# Fitting a nanobody to the helices and loops of SixA

How does a binder cover a surface where leucines, charged side chains and exposed backbone lie close together? This site on SixA, a bacterial phosphohistidine phosphatase, has all three. Burying hydrocarbon is generally favorable, but any polar group buried alongside it gives up water and needs a new partner.

Here we follow mutants of a nanobody, comparing each with the best design so far, the current lead. All structures and binding effects are computed predictions, not measurements.

Target sequence: MDLILWRHAEAEPGDEGLPDIERALTPKGQKQAKRMGQWLDSQLPESCRILVSPAVRTVQTAEGLGRKYKTVPALAPGAEAAAILKAANWPASKETVVIVGHQPTLGQVAALLLAGEELDWEMKKAGAWWFVQREPEEPVTLKAVMSADLVVK

Starting nanobody: EVQLVESGGGLVQAGGSLRLSCAASGFTSSISFTDWYRQAPGKQRVVVASIFPSGSIFYSNSVKGRFTISRDNAKNTVYLQMNSLKPEDTAVYYCAAFARSDRDGPVYFYWGQGTQVTVSS

A model of the two together, with the target as the first chain:
Amino acid sequence: MDLILWRHAEAEPGDEGLPDIERALTPKGQKQAKRMGQWLDSQLPESCRILVSPAVRTVQTAEGLGRKYKTVPALAPGAEAAAILKAANWPASKETVVIVGHQPTLGQVAALLLAGEELDWEMKKAGAWWFVQREPEEPVTLKAVMSADLVVK
Amino acid sequence: EVQLVESGGGLVQAGGSLRLSCAASGFTSSISFTDWYRQAPGKQRVVVASIFPSGSIFYSNSVKGRFTISRDNAKNTVYLQMNSLKPEDTAVYYCAAFARSDRDGPVYFYWGQGTQVTVSS
């Protein structure tokens, strides 16, 4: 199974009149989402599951991929690492899964997958971490880490 | 040698209860998290319950309120108490653990061999 953890791109800062879940991407965030989305689309198999936090910033990030996706309330801001892994059916899903979500949760999942501990690892905005577990007897491996500033255009 | 051994499966009438056990042995480091999966005939294997290092617990919507996962660290055993069983709960139940085999090694997802649960009407 392949699992991609994709952090939402740069979002507008919080404001006292605006619910956190409604914060949108900045113009720079829109460009980041488009660049990362184009790269991901070029690398992903045709059949994959795209699961997105219902927050505006994660939905807008996922729009950069240009594929059909599903919003999943369990992935909302403040979700635990458990919610990410279980929404993906890791490692038993037959399809590749992309999760578009938030820090610190995605960094905690990354640490859990590679180190066996829930640690607050840093993941760049719009960044994507690609995990693989192919066979029951093989370890979890990190196939790629990609950020918008590394995507050549 | 790392092993996960499930037990407690069997045939039960609808509305009945079973308790599954997953005994872990051969781990030199702490188990990170433990899952119960199930696989119905012709279906993909899916998670039904998990217990995480933080103490966080997950249940799938299909079993929430009926199943209870717990852990006994002294016995290195994870349990799944299954109450109010339905025919749709009929499946092979697998224990799985996410851990390093030792402190210097990579992280693996270890699987047990499974235990059959059959719920009759």

Numbering runs sequentially along each chain and follows no antibody scheme.

## CDR1 and the target backbone

The first mutant carries S32T, and the predicted verdict is an equivalent binder. In CDR1, S32 lies against target G116 and hydrogen bonds to its backbone. Threonine does the same and also reaches target L112, with no evident benefit. The starting design remains the lead.

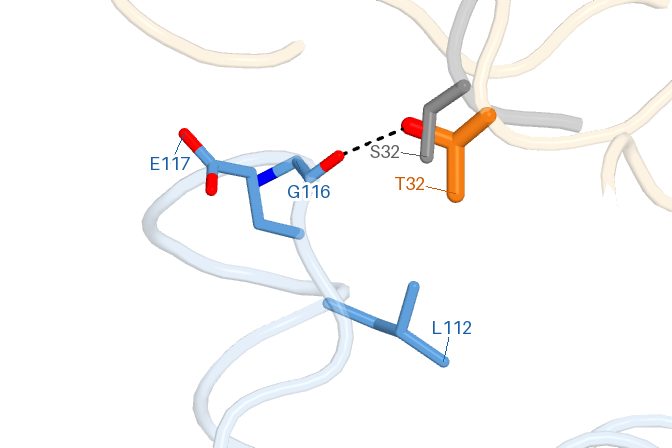
S32T beside target L112, G116 and E117, with the old side chain gray, the new one orange and target residues blue. Throughout, dashed lines are the polar contacts of just the one model drawn; the text counts only contacts that most of the models share.

## Around the CDR3 aromatics

With S50T and Y108W together, predicted target engagement is reduced. In the lead, S50 of CDR2 hydrogen bonds to target K86, while Y108 of CDR3 rests along the target loop at E137, E138 and P139. Both mutations add bulk, but the mutant cannot be placed reliably, and neither can be blamed alone.

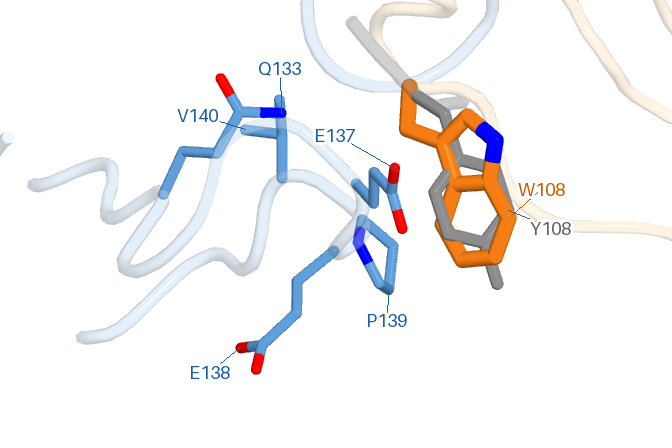
Y108W with target Q133 and the loop from E137 to V140.

Given S101D and F109Y, the model expects diminished binding. Both sit in CDR3, where S101 has no consistent partner and F109 leans on target W90 and P91. The new charge or the new hydroxyl could be responsible, and there is no trustworthy structure to help decide.

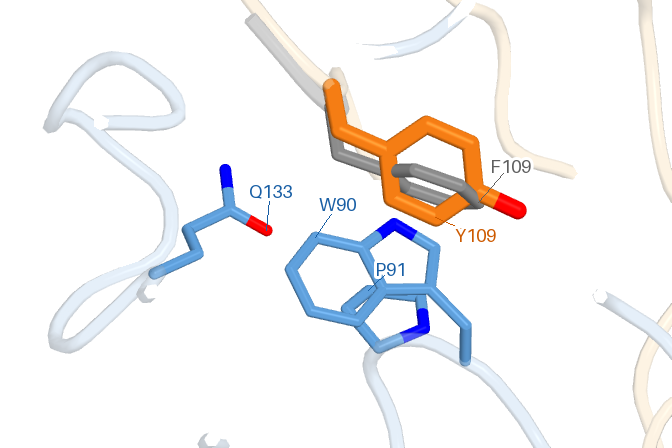
F109Y near target W90, P91 and Q133.

For F98I, the computed binding verdict is steady. The F98 ring in CDR3 meets target L112, L113 and V140, whereas isoleucine only grazes the leucines. The full reach of the ring seems dispensable here, but the lead keeps phenylalanine.

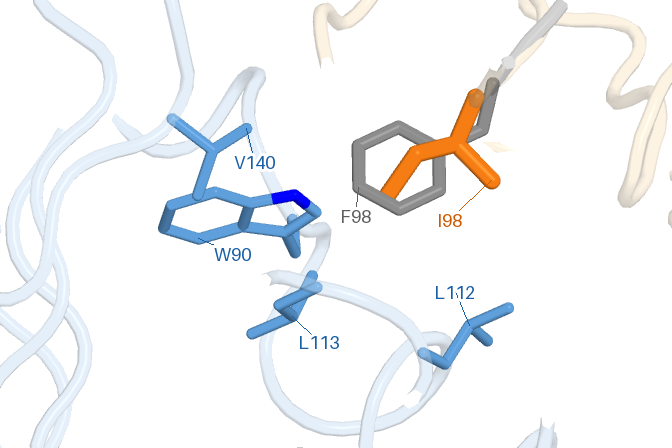
F98I among target W90, L112, L113 and V140.

As a result of F109W, predicted affinity decreases. The mutant has no dependable pose, so the fate of the contacts with target W90 and P91 is unknown. Perhaps the larger indole fits poorly where a phenyl ring sat. The starting design still leads.

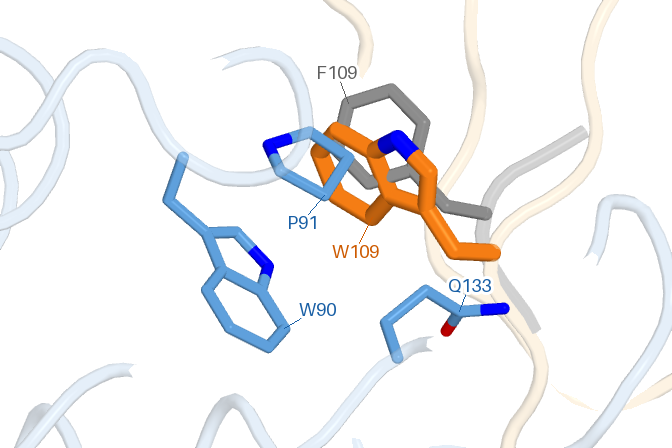
F109W alongside target W90, P91 and Q133.

## The end of the leucine-rich helix

Per the model, V107M probably enhances recognition of the target. In CDR3, V107 touches target L114 and A115 and forms a backbone-to-backbone hydrogen bond with V140. Methionine keeps that bond and the L114 contact while trading A115 for G116, and binder F98 loses touch with target L112. A longer, flexible nonpolar chain may follow the helix end more comfortably. This mutant becomes the current lead.

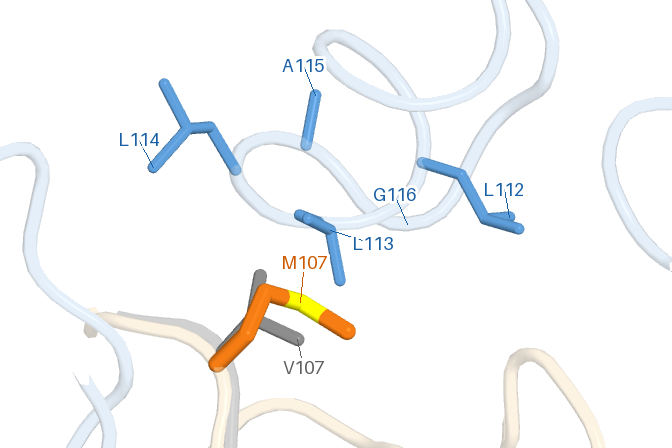
V107M against the target stretch from L112 to G116.

Next is P53K, and the predicted verdict is an improved binder. Proline at this CDR2 position has no lasting target contact, but lysine forms a salt bridge with target E117. That new charge pair plausibly explains the gain, and K53 joins M107 in the lead.

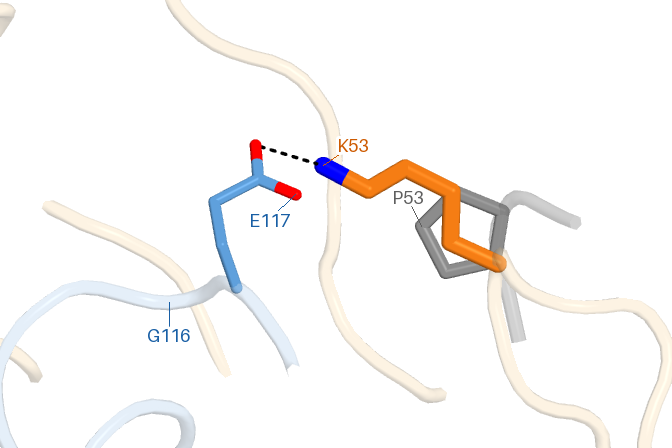
P53K near target G116 and E117.

## Along the CDR3 strand

Combining K53R with Y108N sharply reduces predicted engagement. Arginine merely brushes target G116 and E117, and the salt bridge disappears. Asparagine hydrogen bonds to target Q133 and the backbone of E137 and E138, but gives up tyrosine's contact with P139. The new hydrogen bonds apparently cannot compensate, though either mutation could be the costly one. Neither is kept.

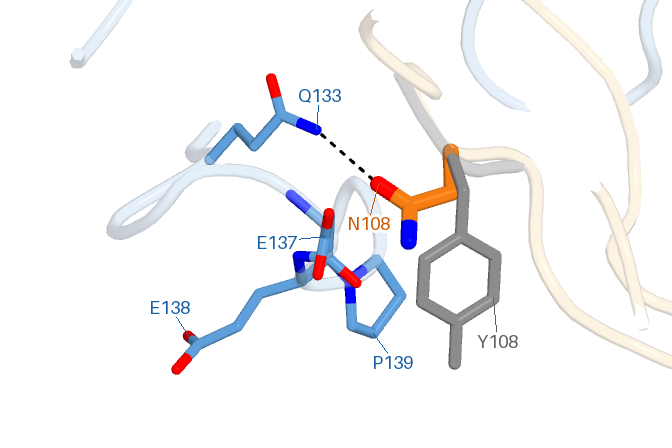
Y108N with target Q133, E137, E138 and P139.

Given F109L, binding is expected to be greatly diminished. Leucine touches target P91 just as phenylalanine does in the current lead, and binder F98 even regains target L112, so the contacts do not explain the drop. Taken with the tyrosine and tryptophan mutants, it suggests a preference for a flat, unsubstituted ring of modest size.

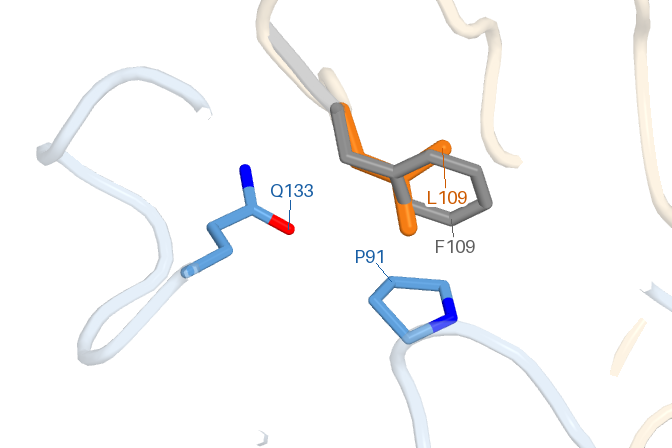
F109L beside target P91 and Q133.

The computed binding verdict on M107D is much worse. In the current lead, methionine lies against target L113, L114 and G116, while the mutant has no convincing placement. A short carboxylate would probably pay heavily to shed water beside those leucines. Methionine stays.

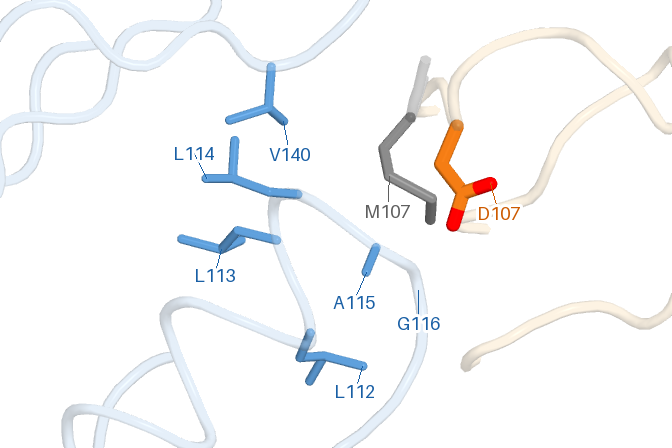
M107D with target L112 through G116 and V140.

## Either side of the leucine patch

As a result of S32I and P106T together, predicted affinity increases. Isoleucine gives up serine's hydrogen bond and nestles against target L112 and G116. In CDR3, threonine only skims target P139, where proline had rested. Elsewhere, binder W111 gains contact with target P91, binder F33 and F52 lose target L112, and binder R100 stops packing against target A115.

Nonpolar cover for L112 from position 32 may help, as may a freer CDR3 backbone, but the effects are not separated. Both mutations enter the lead.

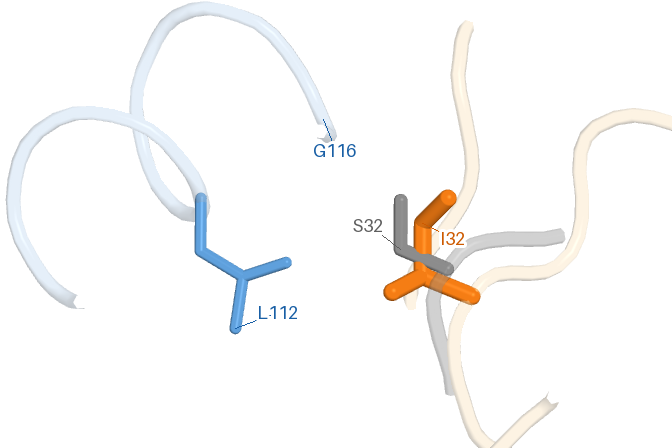
S32I against target L112 and G116.

Per the model, M107E probably impairs recognition severely. Methionine now spans target L113 through G116, whereas glutamate retains only A115 and loses the backbone bond to V140. Since both acidic residues fare badly despite their different lengths, charge is the likely problem. The lead is unchanged.

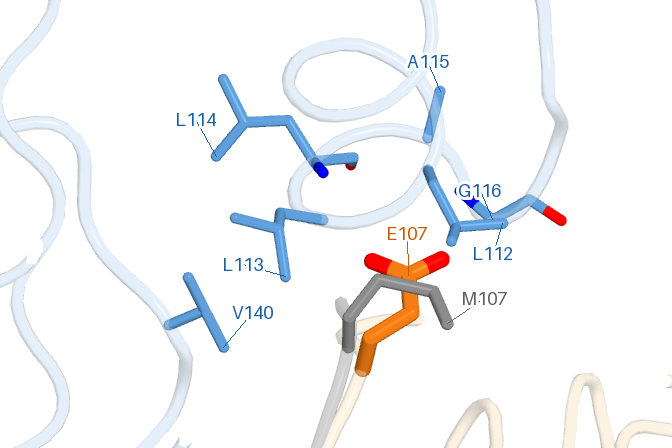
M107E beside target L112 through G116 and V140.

## The CDR1 and CDR2 face

For the S50R mutant, the predicted verdict is a badly impaired binder. The small serine sits against target K86 and hydrogen bonds to it. No reliable pose emerges with arginine, which would presumably crowd this spot and put a positive charge beside the lysine.

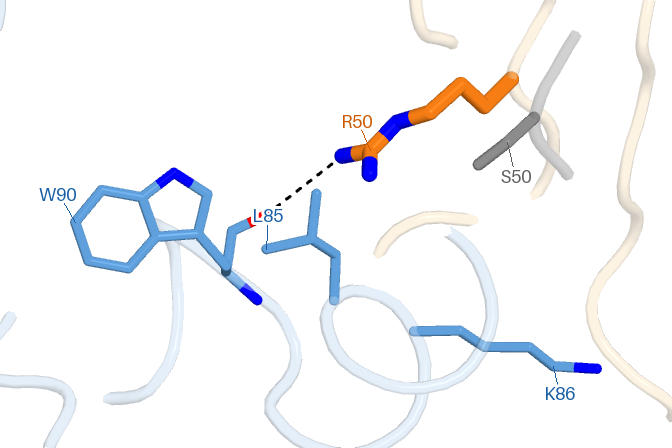
S50R near target L85, K86 and W90.

With I32P, modelled engagement falls below that of the current lead. Proline still touches target L112 and G116, so the contacts offer no explanation. Its ring restricts the backbone and removes an amide hydrogen, which may suit CDR1 less well than serine, threonine or isoleucine does.

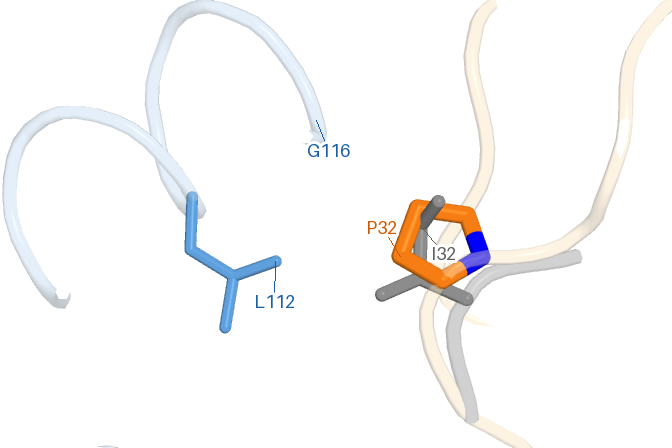
I32P with target L112 and G116.

Given F58M, the model expects weaker binding. In CDR2, F58 lies against target K86. Methionine keeps that contact and adds target A82 and A83, while binder W111 picks up target P136. Touching more residues is no guarantee of a better fit, and a rigid aromatic face may support the lysine better than a flexible chain. F58 stays.

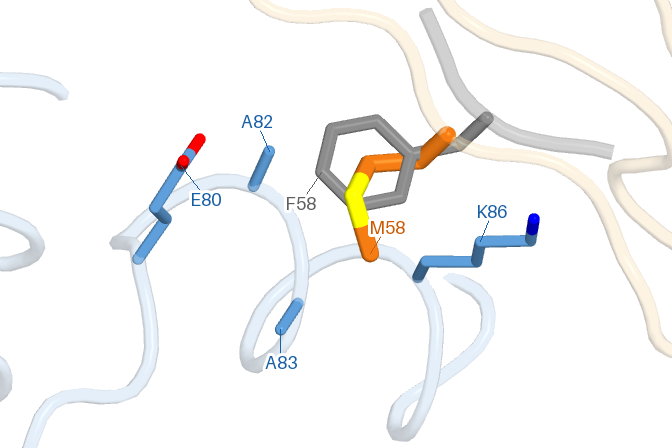
F58M among target E80, A82, A83 and K86.

For D35Q with F98I, the computed binding verdict is far worse, and the pose is uncertain. In the lead, D35 of CDR1 forms a salt bridge with target K86, and F98 touches target L113 and V140. F98I alone made little difference in the starting design, so suspicion falls on losing the negative charge, although D35Q is never tested alone. Neither mutation is kept.

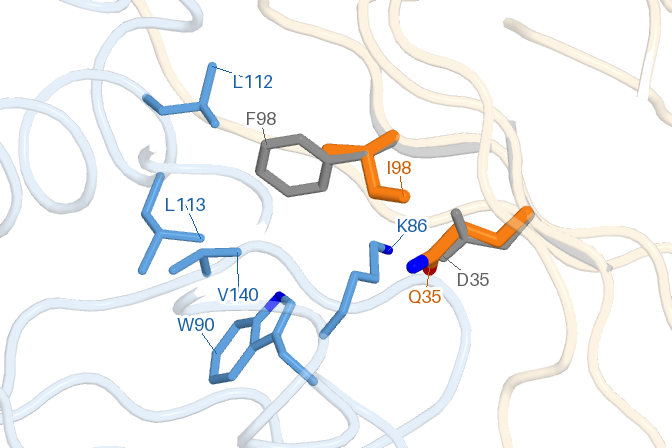
F98I and D35Q laid onto the earlier design's pose, with target K86, W90, L112, L113 and V140.

## The whole interface

The best design overall carries S32I, P53K, P106T and V107M. It is predicted to bind far better than the start, and its interface is modelled with confidence.

Final nanobody: EVQLVESGGGLVQAGGSLRLSCAASGFTSSIIFTDWYRQAPGKQRVVVASIFKSGSIFYSNSVKGRFTISRDNAKNTVYLQMNSLKPEDTAVYYCAAFARSDRDGTMYFYWGQGTQVTVSS

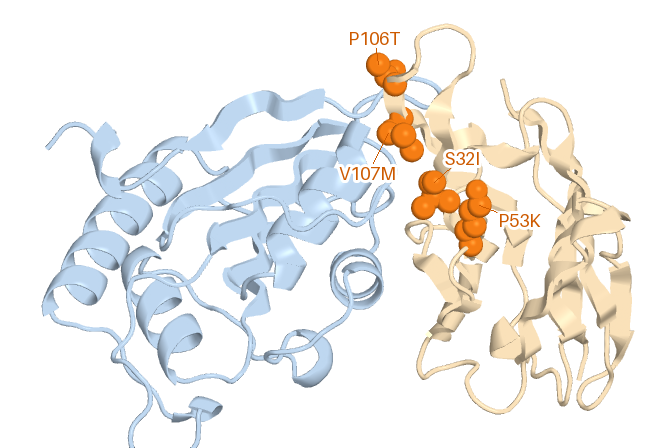
The final complex, with the target pale blue, the binder pale orange and side chains that differ from the start as orange spheres.

Around target K86, the predictions favor an acid at binder position 35, a small hydrogen-bonding serine at 50 and an aromatic ring at 58. Binder F52 also flanks this lysine, while framework residues Y37, Q44, R45 and V47 hydrogen bond to the neighboring target loop, though none of these is varied.

Near the leucine-rich helix, they favor flexible, nonpolar methionine at binder position 107 and lysine at 53 to meet target E117. Isoleucine at 32 and threonine at 106 are supported only as a pair. Against the target's loop prolines, phenylalanine is preferred at binder position 109 and tyrosine is the safest choice at 108, while 98 appears to tolerate a smaller hydrophobic residue.

The changes to avoid, by these predictions, are acids at 107, arginine at 50, proline at 32, methionine at 58, a larger or nonaromatic side chain at 109, and probably any loss of charge at 35.